The starting design was a 112-residue nanobody that sat against a helix and the neighbouring strands and loops of riboflavin kinase from Candidatus Thermoplasmatota. Nothing here was measured; every structure and outcome was computed.

Target sequence: MILEGVVVSGLGRGGHFLSIPHYRRLLSEITGFEPYPGTLNVLVGRDRALSAVLRGLRIPEAVVDGRTYGGAWLAPVEIVGNPEIPAWAILPDRSAHPDQLEIISDRNLRRALGLRDGDRILLRVKSI

Starting nanobody: EVQLVESGGGLVQAGGSLRLSCVASGIDISKIAMAWYRQPPGNERDWVATIAKTTELYADSVKGRFTVSRDNAKNTLYLQMNSLEPEDTATYYCWDVQNTIWGQGTLVTVSS

Predicted complex (target, then binder):
Amino acid sequence: MILEGVVVSGLGRGGHFLSIPHYRRLLSEITGFEPYPGTLNVLVGRDRALSAVLRGLRIPEAVVDGRTYGGAWLAPVEIVGNPEIPAWAILPDRSAHPDQLEIISDRNLRRALGLRDGDRILLRVKSI
Amino acid sequence: EVQLVESGGGLVQAGGSLRLSCVASGIDISKIAMAWYRQPPGNERDWVATIAKTTELYADSVKGRFTVSRDNAKNTLYLQMNSLEPEDTATYYCWDVQNTIWGQGTLVTVSS
């Protein structure tokens, strides 16, 4: 499955779940890399965002120090043209923007790819 | 090259148990995340369970009935399936999460 998306700002909220030790540890174990503490937010549309991750992996909600943190769906993606850069798409259960995917990597993807808001990106979903 | 080979599928009556195996070669499964998926007849592939370094995760539909585990000495992933229901009928696949590599699948049929 190939997604075309538009890079958007995360309104300064990119990587919030990555600041939570529980999620950061699980994501590191699942992806095999240490996530850069920021996401590339990509507008793809609600139906396409759901289709991209619906058959992916699940991190269920968790209670950490008495607080409940929502779960997320995850899918491995290839950045078309840059297959060497590891990337995963995330759709949090309680996302304020269910038409966007949050892309994580071991590096700052905006800087590595020279991306700005409004730029297009192609992602290949590697899960079924 | 990484290869995954599932086995242990078969026909079982409702309420029964099966243990599936996934033998890996070309990678050390003790160091990566591994998963089980299933594809019911005529349906899409659904996530079942994930085993990571410190955590095991389960789909709600199998929680309490299925257990994912591994034997590092045999480089083998297991899925213990108890209290099987007809709705568990599917082809079961193991998946190397980080390399995105699938096994060939093993068929489980649960009869009423």

Numbering runs sequentially along each chain, following no antibody scheme. The binder's CDR1 and CDR2 met the target helix between Arg25 and Ile30, its framework lay against target Arg55 to Arg58, and its CDR3 reached from the helix end to target Pro76, Trp88 and Lys126. All replacements were made in the binder, on the best design so far, called the parent sequence.

The first trial concerned p.Ala35Glu + p.Ala52Phe. Ala35 had grazed target Leu57, and Ala52 had rested on target Glu29. The pair was predicted to hurt binding badly. No reliable pose emerged, perhaps because one or both larger side chains lacked room.

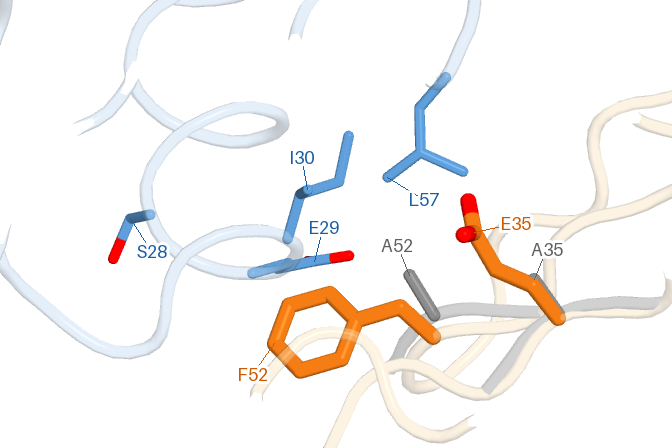
p.Ala35Glu + p.Ala52Phe overlaid on the parent pose near target Glu29 and Leu57, with old side chains gray, new ones orange and target residues blue. Here and below, any dashes link polar atoms that lie close in one sampled model; the text counts only contacts that most of the models share.

The next change was p.Val97Gly, at a valine lying against target Leu57 and Trp88. The modelled hold became looser. Glycine only brushed these residues, suggesting that the valine had supplied useful nonpolar packing, and binder Asp46 lost its salt bridge to target Arg55.

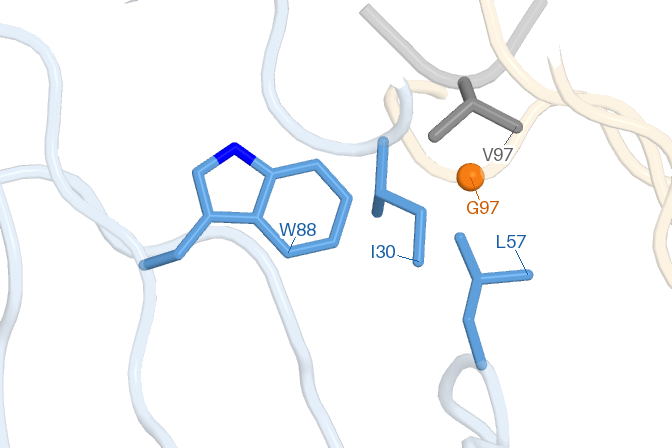
p.Val97Gly beside target Ile30, Leu57 and Trp88.

In p.Thr100Gln, the original threonine had touched target Pro76 and Lys126. This was a predicted winner and became the parent sequence. Glutamine kept both contacts and added a hydrogen bond to that lysine, plausibly through its longer reach, although binder Gln98 lost two hydrogen bonds to the target backbone.

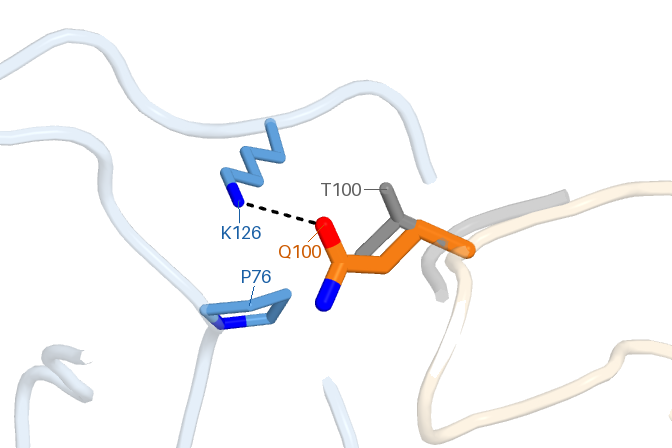
p.Thr100Gln with target Pro76 and Lys126.

Before p.Val97Tyr, the valine nestled among target Ile30, Leu57 and Trp88. Computed affinity turned out far lower. The variant could not be placed with confidence, and the aromatic ring was probably too large for the space.

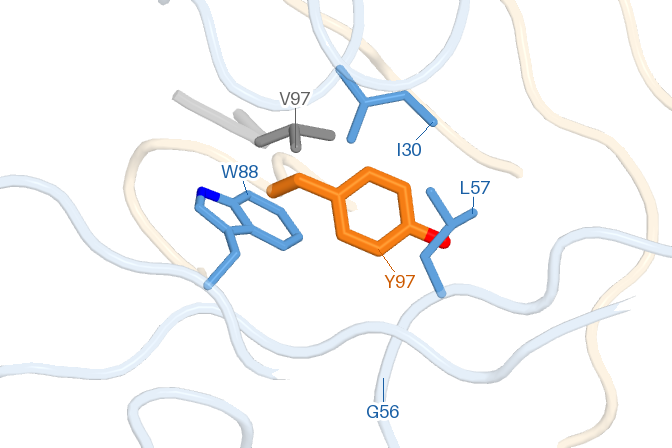
p.Val97Tyr among target Ile30, Leu57 and Trp88.

The replacement p.Thr54Ser trimmed a residue that touched and hydrogen-bonded to target Glu29. Against the parent sequence, predicted binding was a tie, and threonine stayed. Serine bonded to target Arg25 and Glu29, so the methyl group appeared dispensable.

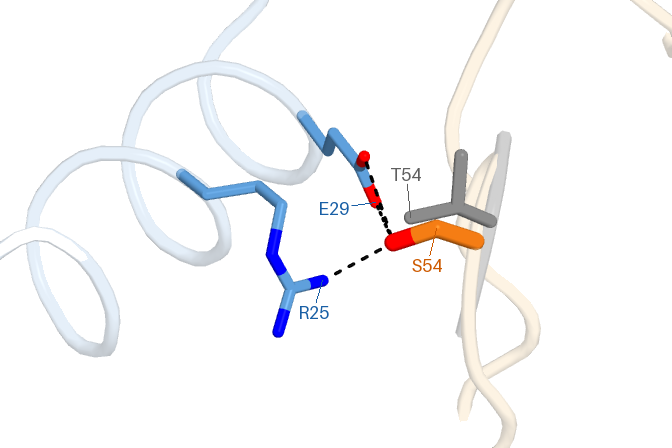
p.Thr54Ser facing target Arg25 and Glu29.

In p.Thr50Tyr + p.Thr55Phe, the threonines had contacted target Leu57 and Leu26, respectively. The variant was flagged as probably much looser in the model. Both rings reached target Ile30 while binder Ala33 and Val97 lost it, suggesting that the added bulk displaced existing packing.

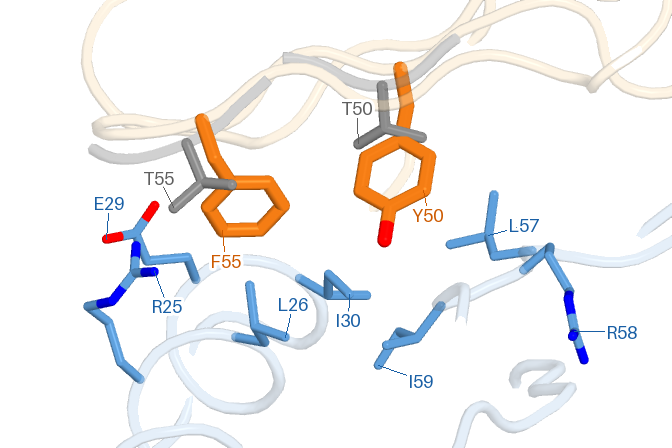
p.Thr50Tyr + p.Thr55Phe near target Leu26, Glu29, Ile30 and Leu57.

The trial of p.Ala33Asn + p.Val97Tyr involved two residues resting on target Ile30. It was predicted to harm binding severely and gave no dependable pose. The tyrosine had done as much alone, leaving the asparagine's effect unknown.

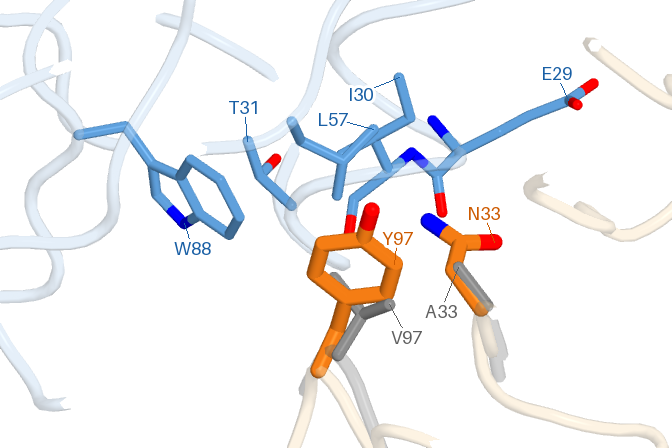
p.Ala33Asn + p.Val97Tyr overlaid on the parent pose near target Ile30, Leu57 and Trp88.

The change p.Lys53Arg altered a lysine that leaned on target Glu29 and shared a backbone hydrogen bond with it. The expected hold was neither tighter nor looser, so lysine remained. Arginine added a salt bridge to that glutamate, possibly offset by the cost of stripping water from the charges.

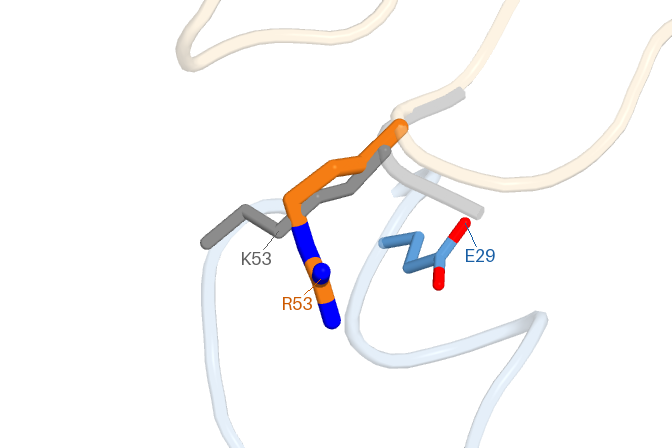
p.Lys53Arg beside target Glu29.

With p.Thr54Glu + p.Gln100Pro, the outgoing residues had hydrogen-bonded to target Glu29 and Lys126, respectively. The pair was a predicted loser. Glu54 scarcely met the target glutamate, perhaps through charge repulsion, and Pro100 touched the lysine without bonding to it. Either loss could have mattered.

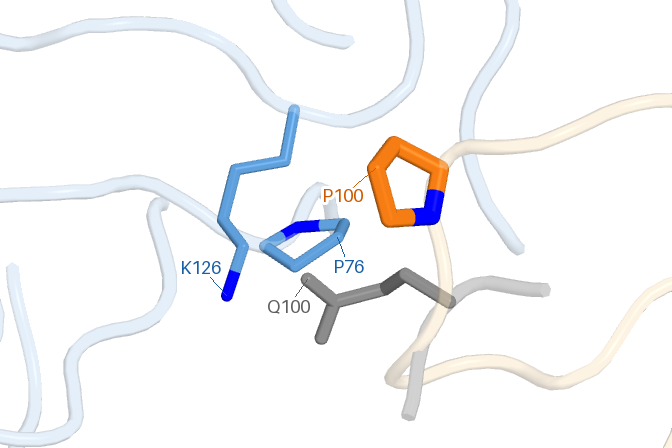
p.Gln100Pro with target Pro76 and Lys126.

The replacement p.Lys53Glu reversed a charge lying against target Glu29. Computed affinity was essentially unchanged, and the parent sequence stood. Glu53 made little contact, while binder Gln98 regained a bond to the target backbone, which may have compensated.

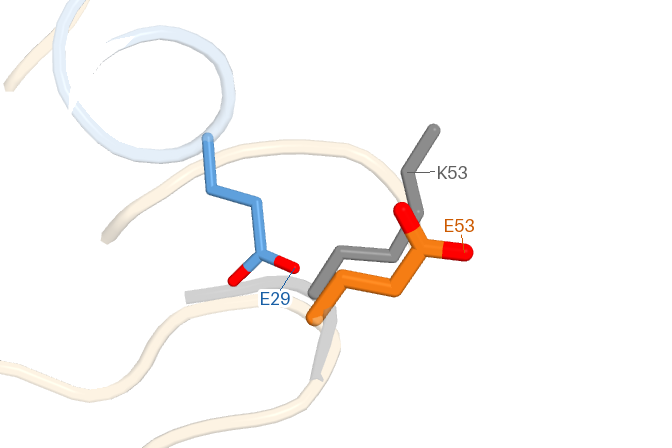
p.Lys53Glu beside target Glu29.

In p.Lys53Thr + p.Gln100Asp, the lysine had met target Glu29, and the glutamine target Pro76 and Lys126. The predicted advantage went to the parent sequence. Thr53 preserved the lysine's contacts, but Asp100 only skimmed target Lys126 and Ser127, making its shorter reach the likelier cause.

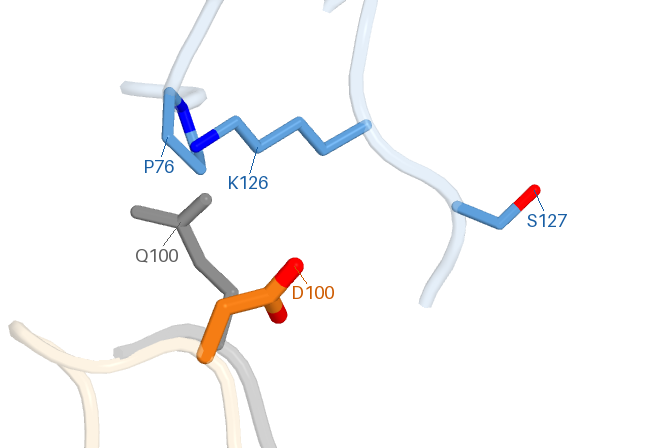
p.Gln100Asp near target Pro76, Lys126 and Ser127.

Next came p.Glu56Ile + p.Gln100Glu. Glu56 had no lasting target contact, whereas Gln100 engaged target Pro76 and Lys126. The prediction flagged looser binding. Ile56 stayed clear of the target, and Glu100 formed a salt bridge with the lysine but left the proline. Charge pairing may have been a poor substitute for that packing, though neither replacement was tested alone.

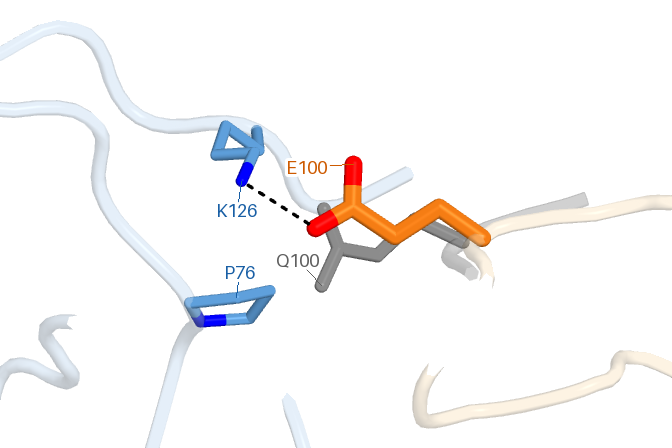
p.Gln100Glu with target Pro76 and Lys126.

The subject of the following trial was p.Ala33Lys, at the alanine abutting target Ile30. It was predicted to hurt binding greatly. No credible pose was found, probably because a long, charged chain could not occupy a close nonpolar contact.

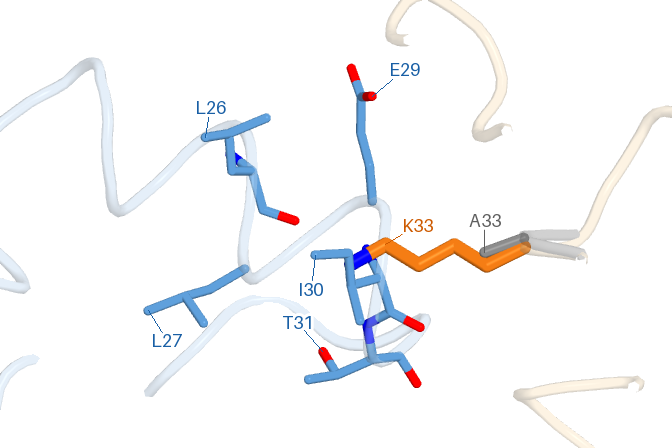
p.Ala33Lys overlaid on the parent pose near target Leu26, Glu29 and Ile30.

The change p.Lys53Phe + p.Val97Glu affected the lysine on target Glu29 and the valine among target Ile30, Leu57 and Trp88. The modelled hold was far looser, with no settled pose. Burying a carboxylate seemed the likelier fault, since binder position 53 had tolerated other residues.

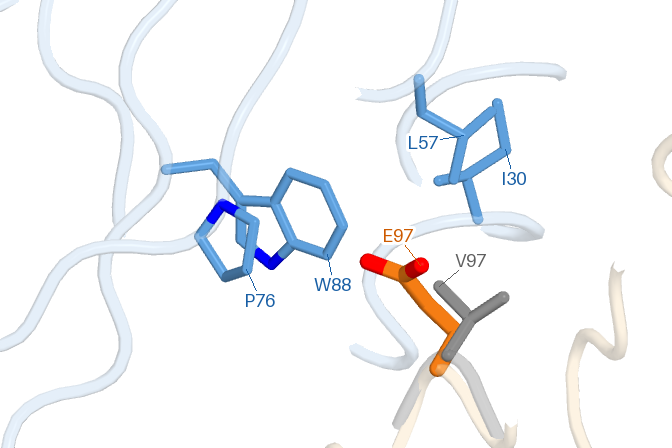
p.Val97Glu overlaid on the parent pose among target Ile30, Leu57, Pro76 and Trp88.

In p.Ala33Leu + p.Thr54Ser, the original residues had contacted target Ile30 and Glu29, respectively. This was a heavy loser in the prediction, and its placement was uncertain. Serine alone had been neutral, which implicated leucine and suggested that even nonpolar bulk was unwelcome at position 33.

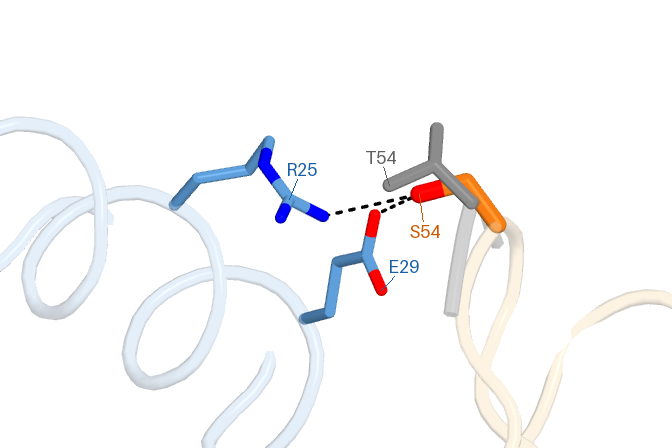
p.Thr54Ser with target Arg25 and Glu29.

Before p.Thr50Val + p.Tyr58Phe, the threonine lay on target Leu57 and the tyrosine grazed target Pro60. Predicted affinity turned out about the same, and neither replacement was kept. Valine, similar in shape to threonine, maintained the packing, while phenylalanine made no steady contact. Neither hydroxyl seemed essential.

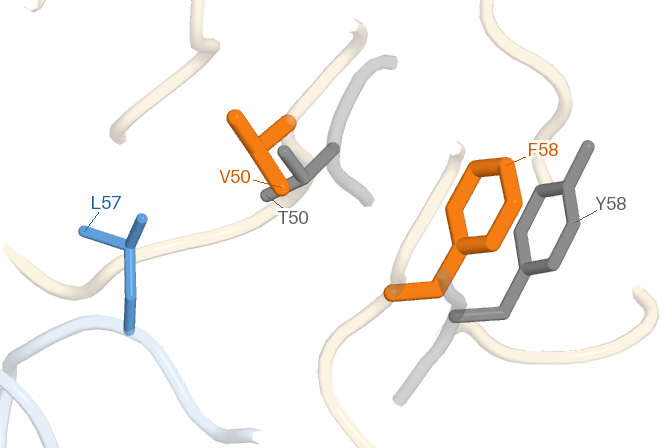
p.Thr50Val + p.Tyr58Phe with target Leu57.

In p.Gln98His + p.Asn99Arg, the glutamine had only brushed target Gly32, and the asparagine had no regular target partner. The predicted advantage went to the variant, which became the parent sequence. His98 hydrogen-bonded to the backbone of target Glu29, Ile30 and Gly32 and lay against target Thr31 and Gly32. Engaging the helix end, where carbonyls often lack partners, plausibly helped. Arg99 made no steady contact, but an indirect contribution could not be excluded.

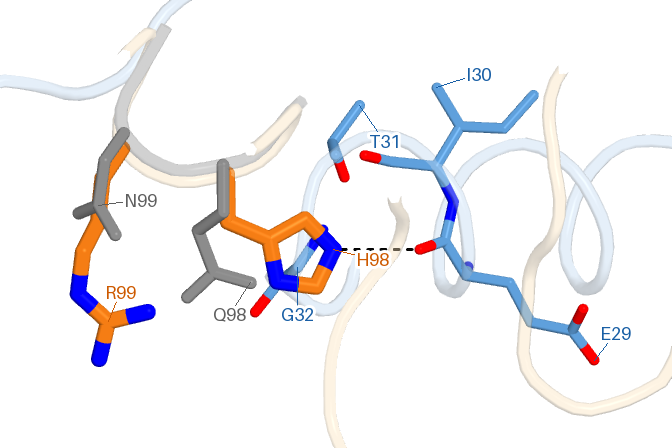
p.Gln98His + p.Asn99Arg near target Glu29 to Gly32.

The pair p.Ala33Trp + p.His98Leu replaced the alanine on target Ile30 and the histidine at the helix end. It was flagged as likely to bind far more loosely, with no trustworthy computed pose. Tryptophan may have crowded the helix, and leucine's side chain could offer no hydrogen bonds.

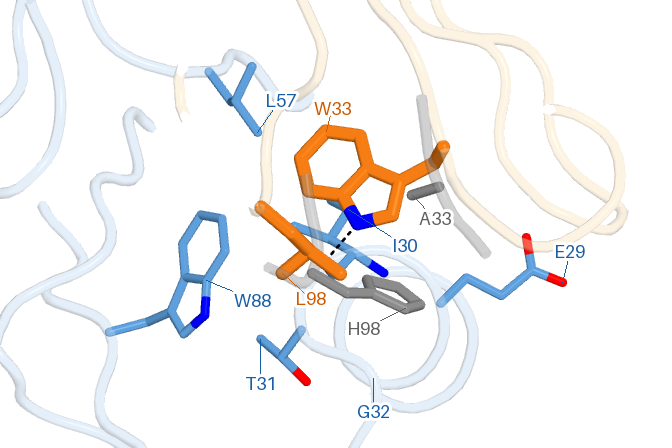
p.Ala33Trp + p.His98Leu near target Glu29 to Gly32, Leu57 and Trp88.

Another trial concerned p.Ala52Gly + p.Thr55Ile, where alanine had touched target Glu29 and threonine target Leu26. The pair was predicted to help binding and was kept. Gly52 hardly met the target, but Ile55 lay against both residues and made a backbone hydrogen bond with the glutamate. Binder Leu57 also reached target Leu26. A smaller residue near a more hydrophobic one may have let the loop settle, though their contributions were not separated.

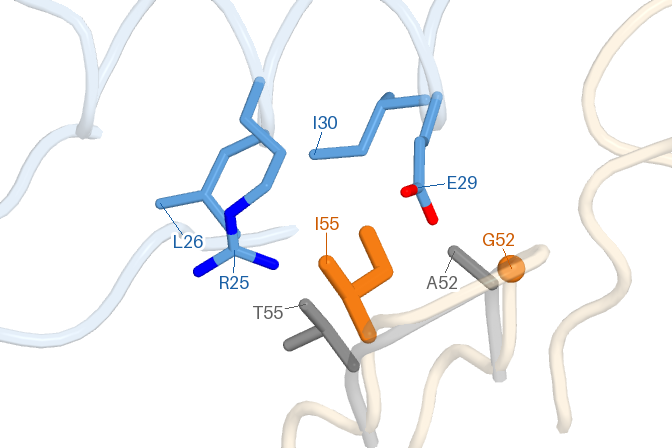
p.Ala52Gly + p.Thr55Ile beside target Arg25, Leu26, Glu29 and Ile30.

The best design overall carried p.Ala52Gly + p.Thr55Ile + p.Gln98His + p.Asn99Arg + p.Thr100Gln. Its interface was modelled with confidence, and its predicted binding was far better than that of the starting design.

Final nanobody: EVQLVESGGGLVQAGGSLRLSCVASGIDISKIAMAWYRQPPGNERDWVATIGKTIELYADSVKGRFTVSRDNAKNTLYLQMNSLEPEDTATYYCWDVHRQIWGQGTLVTVSS

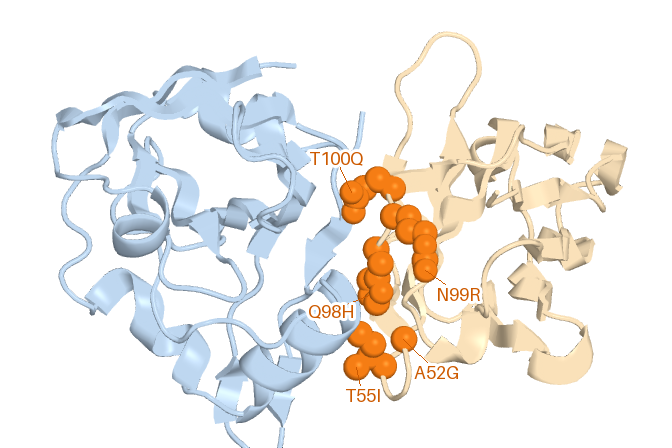
The final complex, with the target pale blue, the binder pale orange and side chains that differ from the start as orange spheres.

Against this target, the predictions favored compact nonpolar binder residues at the centre: alanine at 33, and valine at 97 against target Ile30 and Trp88. Around them, they favored glutamine at 100, reaching both target Pro76 and Lys126; histidine at 98, introduced with Arg99, bonding to the helix end; and isoleucine at 55, introduced with Gly52, covering target Leu26. A small hydroxyl residue at 54 suited target Arg25 and Glu29, while position 53 accepted either charge. Binder Tyr37, Glu44, Asp46 and Trp47 held target Arg55 to Arg58 but were never varied.

The predictions disfavored variants with larger residues at 33, with glycine, tyrosine or glutamate at 97, with aromatic rings at both 50 and 55, or with glutamate at 35 plus phenylalanine at 52. Variants with new salt bridges brought no predicted gain, whereas close fit and well-placed hydrogen bonds accompanied each improvement.